# Substitutions in a nanobody against a bacterial DUF4258 domain-containing protein

The target was a bacterial DUF4258 domain-containing protein.

Target sequence: MKTTGYFENQVLPKRSYLKRDWCERVRKNPETRAVQENGRISFWGWVPEFAEAGPQFKGRGRYLRVITEPDGETIHNAYPDRDYAKERGNE

Starting nanobody sequence: QWQLVESGGGLVQAGGSLRLSCTASGFTFSEYDMGWYRQTAGNEREWVAFIYKSGSAYYADSVKGRFTISRDNAKNTVYLQMNSLKPEDTAVYYCAALDPDSYDFSWGQGTPVTVSS

The predicted pose of the binder on its target:
Amino acid sequence: MKTTGYFENQVLPKRSYLKRDWCERVRKNPETRAVQENGRISFWGWVPEFAEAGPQFKGRGRYLRVITEPDGETIHNAYPDRDYAKERGNE
Amino acid sequence: QWQLVESGGGLVQAGGSLRLSCTASGFTFSEYDMGWYRQTAGNEREWVAFIYKSGSAYYADSVKGRFTISRDNAKNTVYLQMNSLKPEDTAVYYCAALDPDSYDFSWGQGTPVTVSS
């Protein structure tokens, strides 16, 4: 799994609940994939493990957005995406 | 500037009590969920207690019945009342604020707690 310095030094410390294998799983098997205007690539997928990842998740899974560099492999960012969940009625 | 400052840590005998405080500044405290986490050397930071902005509180199994989290929005302060302390509660305790939109944590500097047998 390839990652940027931003992912390692900014994203993971702020989102200590994230697991690297969740990010790789969503990248490999996304529900939705989109190329951003800056060439980076977004991948969305359901992560049921959020249900046990902390009290902030209220016993429920979340949609995870994973963002890579343009190569589609180097993970740059990841976060639970409430806007994507709202559009799908899964908030 | 966002700041979280913990206090109240120290040395206590097993069976004793401590009350931790965390005072927040630089944000609208009442809009954030708050939590306490702890960390021992060489281990990942672990969740201890969490209180939603609504006031609902949740606890890790290892502290249920012994620890109580509470918040005072007028004082921008979250508390952790720790009773019946055990040596395994020895750790650095961190205050955390959770942005409910981004799920980003902001962390305090930590306050060490030592429980001697």
């Amino acid at each position: 799994m390839k990652t940027t310095g931003y992912f390692e030094n900014q994203v993971l410390p702020k989102r200590s609940y994230l697991k690297r294998d969740w990010c790789e799983r969503v990248r490999k098997n996304p529900e939705t994939r989109a190329v951003q205007e800056n060439g980076r690539i977004s991948f969305w997928g359901w992560v049921p493990e959020f249900a046990e990842a902390g009290p902030q998740f209220k016993g429920r899974g979340r949609y995870l957005r994973v963002i890579t560099e343009p190569d589609g492999e180097t993970i740059h960012n990841a976060y639970p995406d409430r806007d994507y969940a709202k559009e799908r009625g899964n908030e | 500037q966002w700041q979280l400052v913990e206090s109240g840590g120290g040395l206590v005998q097993a069976g004793g009590s401590l009350r931790l405080s965390c005072t927040a500044s630089g944000f609208t405290f009442s809009e954030y969920d708050m939590g306490w986490y702890r960390q021992t050397a060489g281990n990942e930071r672990e969740w201890v207690a969490f209180i939603y902005k609504s006031g609902s509180a949740y606890y890790a199994d290892s502290v249920k019945g012994r620890f109580t989290i509470s918040r005072d929005n007028a004082k921008n302060t979250v508390y952790l009342q720790m009773n019946s302390l055990k040596p395994e509660d020895t750790a650095v305790y961190y205050c955390a604020a959770l942005d409910p939109d981004s799920y980003d944590f902001s962390w305090g500097q930590g306050t060490p707690v030592t429980v001697s047998s």

Binding was never measured; all structures and effects described here are computed predictions.

Mutant 1. On a first pass, Y52L was predicted to hurt binding severely. In the starting nanobody, which served as the first template, Y52 of CDR2 hydrogen-bonded to the backbone of target P55 and lay against target K58. With leucine there, no reliable arrangement of the complex emerged. Leucine has neither a hydroxyl nor a broad aromatic face, so it probably could not replace these interactions. The template kept Y52.

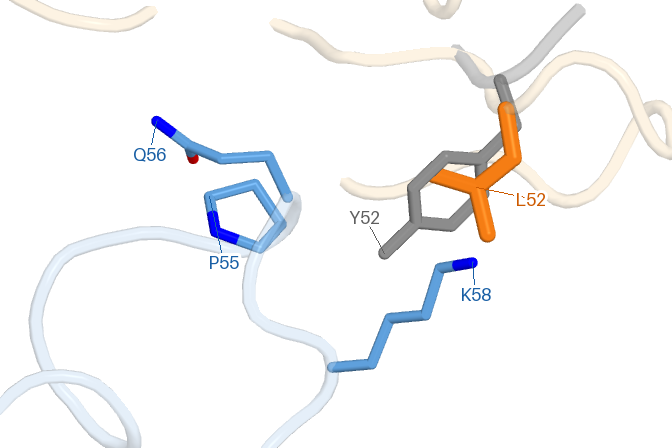
Y52L is shown near target P55, Q56 and K58, with the old side chain in gray, the new one in orange and target residues in blue. Dashes in these pictures mark polar contacts in a single prediction; the text counts only contacts that most of the models share.

Mutant 2. Once the binder acquired F105E, the modelled complex was far more stable. In CDR3, F105 had rested against target Y17 and Q56 and made a main-chain hydrogen bond with target K14. Glutamate kept that bond, lay along the target from K14 to Y17, and added hydrogen bonds to both the backbone and side chain of S16. An acidic hydrogen-bond acceptor apparently suited this basic, polar stretch better than a phenyl ring, even though binder L98 lost contact with target Q56. This mutant became the template.

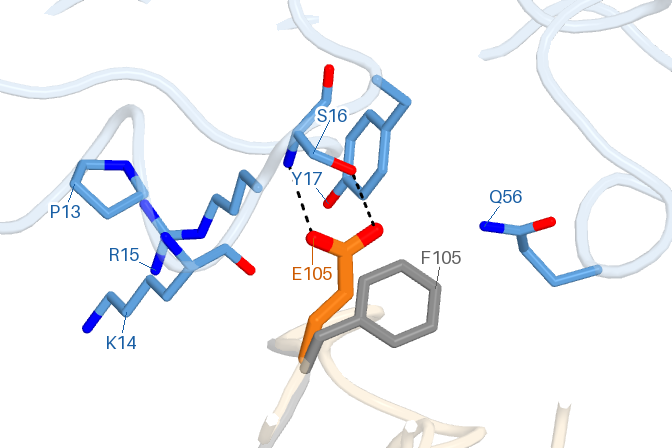
F105E is shown with target P13, K14, R15, S16, Y17 and Q56.

Mutant 3. Introducing Y103A+E105L gave a steep decline in predicted binding. Y103 of CDR3 had nestled among target Y17, Q56, F57, P80 and R82, with hydrogen bonds to Y17 and R62, while E105 had held the target's K14 to Y17 stretch. The mutant docked differently, with A103 against target Y63 and L105 just grazing target R60. Losing a large ring and a polar anchor together probably undermined the original arrangement, but their shares could not be separated. Neither substitution was kept.

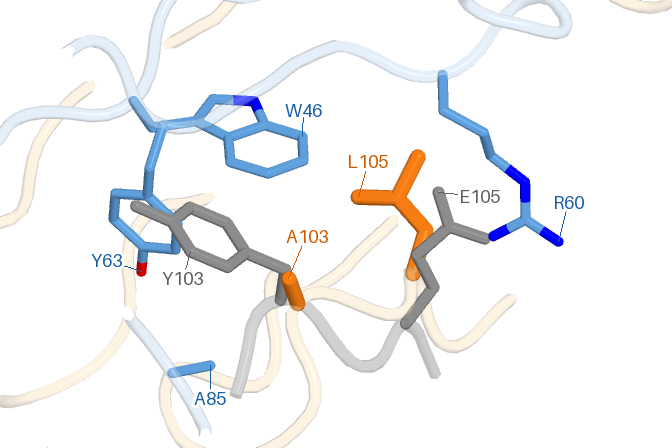
Y103A+E105L is shown with target W46, R60, Y63 and A85, with the old binder superimposed on the new pose.

Mutant 4. When placed in the template, L98V+D101F appeared favorable to predicted binding. Both positions lie in CDR3. V98 met target Q56, which L98 had no longer steadily reached. F101 exchanged the aspartate's salt bridge to target R82 for a glancing contact, and binder Y103 also ceased to lean on R82. The smaller, branched valine may have fitted better beside Q56, or removing the aspartate may have helped; neither substitution was tested alone. Both were carried into the new template.

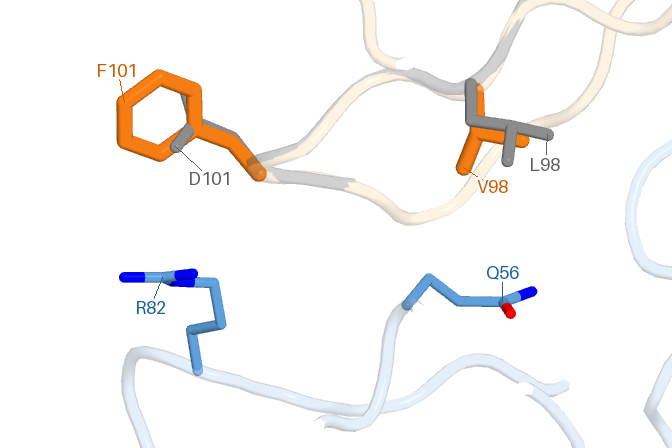
L98V+D101F is shown with target Q56 and R82.

Mutant 5. Introduced into the template, D104I produced a large loss in computed binding. D104 of CDR3 had lain against target K14 and formed salt bridges with both K14 and R15. Isoleucine found no lasting contact, and the binder shifted on the target. A hydrocarbon side chain cannot pair with two neighboring positive charges, which suggested that the aspartate helped hold the loop in place. The template retained D104.

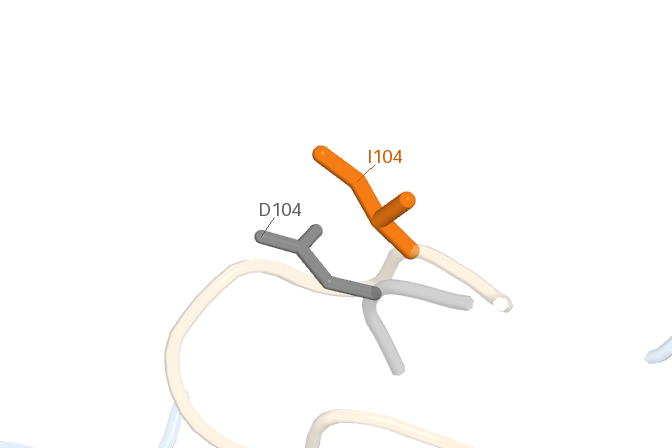
D104I is shown with the old binder superimposed on the new pose and no target residue near enough to draw.

Mutant 6. A quick look at F101R suggested that it was neutral for predicted binding. Like the phenylalanine before it, the arginine only brushed target R82. Bringing two positive charges together might have been costly, but these side chains probably met too loosely for repulsion to matter. The template was unchanged.

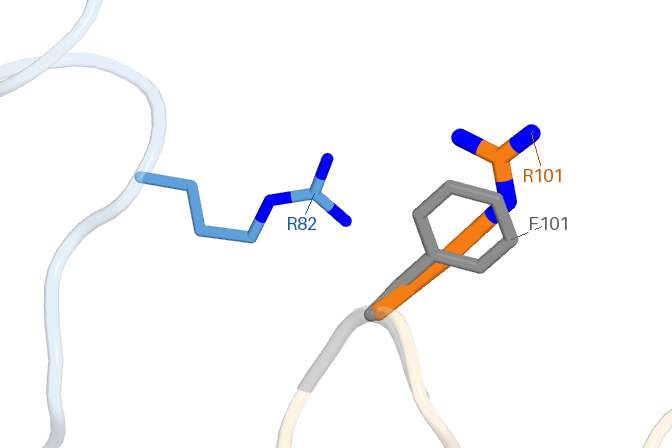
F101R is shown beside target R82.

Mutant 7. With Y52L+Y103A in the binder, the complex was predicted to be much less stable. L52 lost the hydrogen bond and close contact with target P55 and scarcely reached target K58. A103 kept its backbone hydrogen bond to target Y17 and still touched Y17 and F57, but gave up target Q56, P80 and R62. A new contact between binder Y58 and target P55 did not compensate. Since Y52L had been very damaging alone, the cost of Y103A remained uncertain. Both tyrosines stayed in the template.

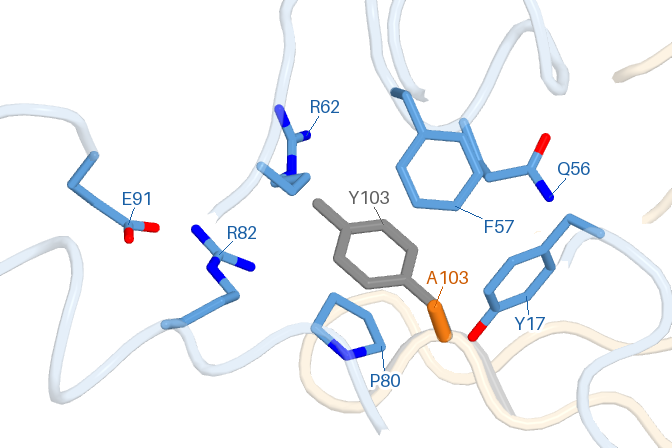
Y103A is shown with target Y17, Q56, F57, R62, P80, R82 and E91.

Mutant 8. Introducing E31S brought no appreciable shift in predicted binding. Neither glutamate nor serine at this CDR1 position made a persistent contact with the target, so the change in size and charge presumably had little to act on. The template kept E31.

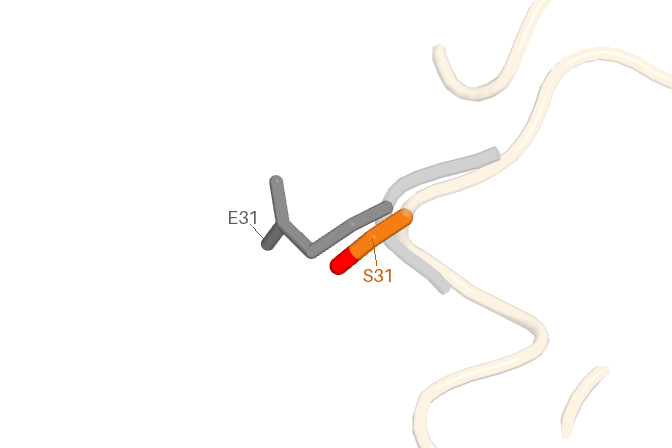
E31S is shown with no target residue near enough to draw.

Mutant 9. In the template, F101K seemed inconsequential for modelled binding. Lysine, like phenylalanine, made only marginal contact with target R82. Nearby, binder Y103 regained its contact with R82, while binder P100 lost a backbone hydrogen bond to it. As with arginine, a positive charge appeared to be tolerated at position 101 without offering anything useful. The substitution was not adopted.

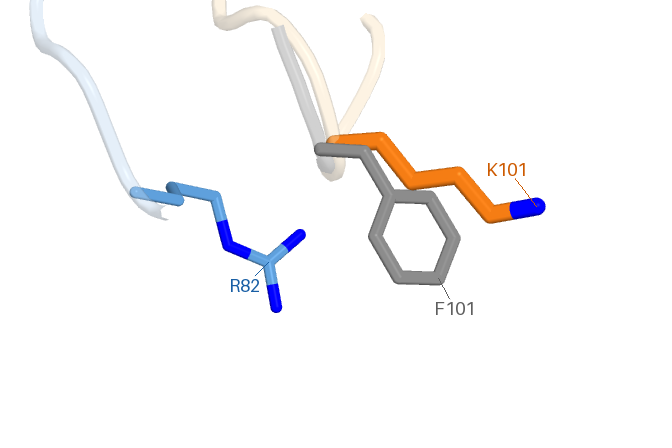
F101K is shown beside target R82.

Mutant 10. Placed in the template, F101Y produced no net change in predicted binding. Where phenylalanine had only skimmed target R82, tyrosine settled against it, hydrogen-bonded to it through the binder's backbone, and formed another hydrogen bond to target D83. These added contacts brought no evident benefit, perhaps because polar groups at a surface must give up bonds to water in order to bond to each other. F101 remained in the template.

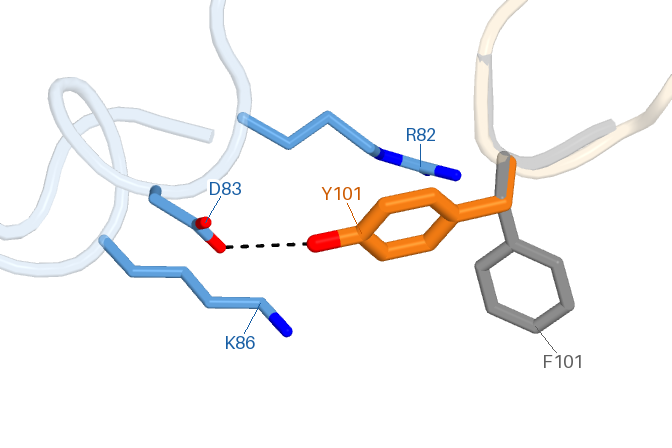
F101Y is shown with target R82, D83 and K86.

Mutant 11. On inspection, Y58V was predicted to help binding. Binder Y58, in CDR2, had made no consistent contact with the target, and valine came only into light contact with target P55. A compact hydrophobic side chain may have sat more comfortably near the proline ring, but so faint a contact did not fully explain the gain. This mutant became the template.

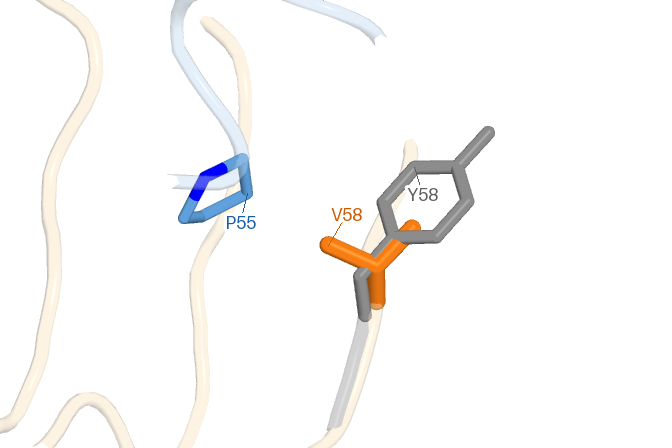
Y58V is shown beside target P55.

Mutant 12. When the binder acquired E105R, the computed complex became far less stable. Arginine kept a hydrogen bond to target S16 but lost the glutamate's bonds to the target backbone at K14 and S16, along with its close fit from K14 to Y17. The backbone hydrogen bond to target Y17 passed from binder Y103 to S102, and binder Y52 no longer pressed against target P55. A long, positive side chain near target K14 and R15 was probably both repelled and hard to accommodate. The template retained E105.

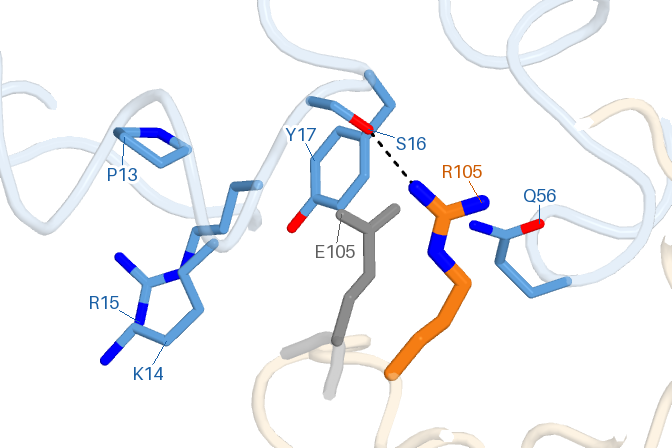
E105R is shown with target P13, K14, R15, S16, Y17 and Q56.

Mutant 13. Introducing Y103M left predicted binding about where it was. Methionine preserved the backbone hydrogen bond to target Y17 and the contacts with target Y17, Q56, F57 and P80. The tyrosine's hydrogen bond to target R62 disappeared, as did that between binder P100 and target R82. A flexible, nonpolar chain could apparently cover this largely hydrophobic patch as well as a ring did. The template was unchanged.

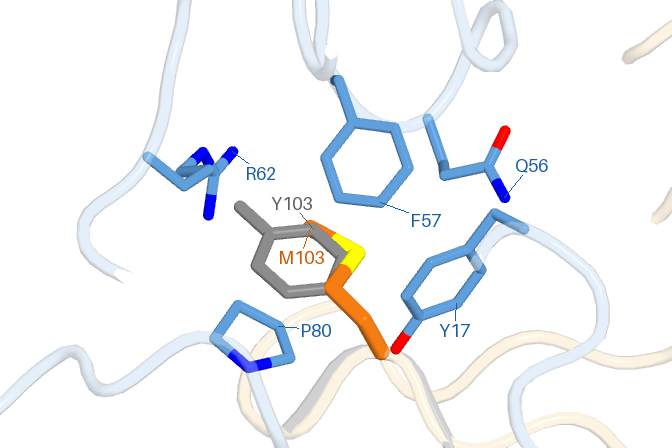
Y103M is shown with target Y17, Q56, F57, R62 and P80.

Mutant 14. F50T, when placed in the template, appeared strongly unfavorable to predicted binding. F50 of CDR2 had covered both P55 and Q56 in a helical part of the target, whereas threonine reached only P55. The small, polar side chain probably left too much of this surface uncovered, even though no hydrogen bond to the target was lost. The template kept F50.

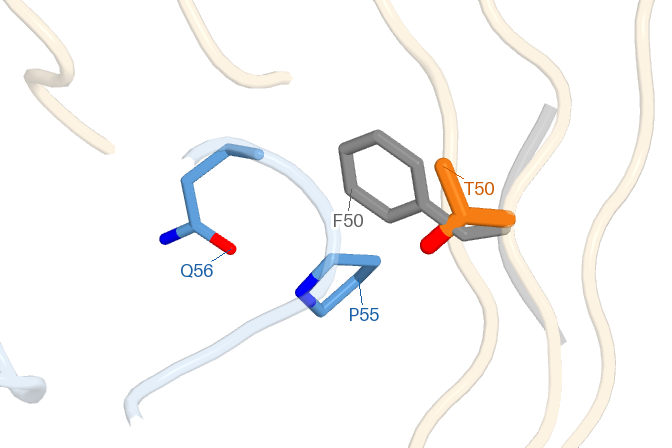
F50T is shown with target P55 and Q56.

Mutant 15. Introduced into the template, Y103L produced essentially no change in modelled binding. Leucine met target Y17, Q56, F57 and P80 as tyrosine had, and kept the backbone hydrogen bond to Y17. The bond to target R62 and that from binder P100 to target R82 were again lost at no apparent cost. This supported the inference that hydrophobic bulk mattered more here than aromaticity. Y103 stayed in the template.

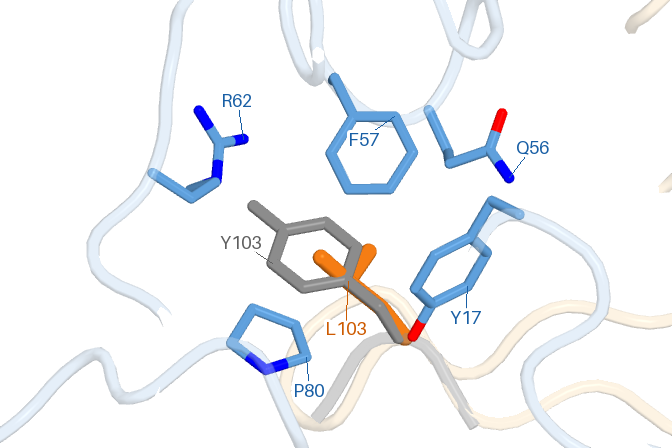
Y103L is shown with target Y17, Q56, F57, R62 and P80.

Mutant 16. A check of Y52L+F101N indicated that the pair hurt predicted binding. L52 retained none of the tyrosine's interactions with target P55 and K58, and binder V98 lost contact with target Q56. N101 hydrogen-bonded to target R82, against which F101 had rested in this template. Given the tolerance of position 101, Y52L was the likelier cause. The loss was milder than in mutant 1, but the template had also changed, so asparagine could not be credited with softening it. Neither substitution was kept.

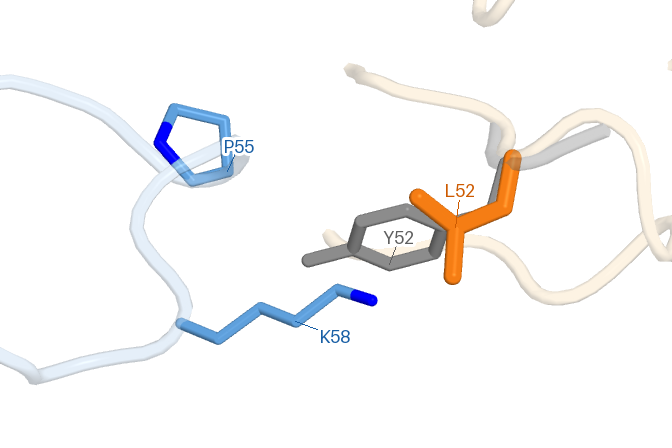
Y52L is shown with target P55 and K58.

Mutant 17. With Y103F in the binder, the complex was predicted to be about as stable as before. Phenylalanine kept the backbone hydrogen bond to target Y17 and the contacts with target Y17, Q56, F57 and P80. Lacking a hydroxyl, it lay against target R62 instead of hydrogen-bonding to it, and binder P100 once more lost its bond to target R82. As with methionine and leucine, the hydroxyl seemed dispensable. The template was unchanged.

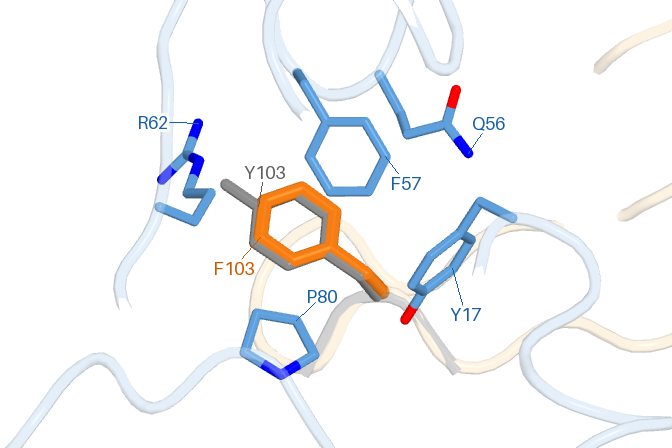
Y103F is shown with target Y17, Q56, F57, R62 and P80.

The best design overall was mutant 11, which carried Y58V+L98V+D101F+F105E relative to the starting nanobody. It was predicted to bind far better than the start, and its interface was modelled with confidence.

Final nanobody sequence: QWQLVESGGGLVQAGGSLRLSCTASGFTFSEYDMGWYRQTAGNEREWVAFIYKSGSAVYADSVKGRFTISRDNAKNTVYLQMNSLKPEDTAVYYCAAVDPFSYDESWGQGTPVTVSS

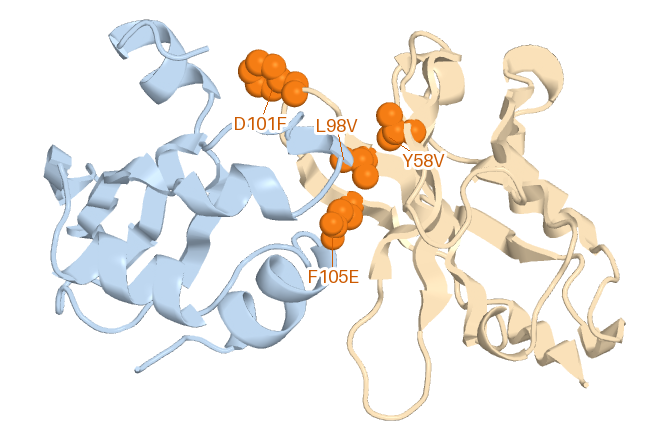
The whole final complex is shown with the target in pale blue, the binder in pale orange and the side chains that differ from the start as orange spheres.

Against this target, the predictions favored a pair of acidic CDR3 residues facing the target's K14 to Y17 stretch. Binder D104 paired with target K14 and R15, while binder E105 hydrogen-bonded to target S16 and the neighboring backbone. Beside them, position 103 accepted any of the bulky, largely hydrophobic side chains tried against target Y17, F57 and P80, with tyrosine, phenylalanine, leucine and methionine serving about equally. Alanine there appeared only in double mutants, both of which fared badly.

Around target P55, Q56 and K58, the predictions favored the CDR2 aromatics F50 and Y52, the latter also supplying a hydrogen bond. Valine was preferred to tyrosine at binder position 58, and V98 was favored jointly with F101. Position 101 itself tolerated aromatic and basic residues alike, and serine did as well as glutamate at position 31. In the binder's framework, W47 lay against target P55 and E44 formed a salt bridge with target K19, though neither was varied. The substitutions to avoid, according to the predictions, were those that traded the rings at 50 and 52 for smaller side chains, put a hydrophobic residue at 104 or 105, or reversed the charge at 105.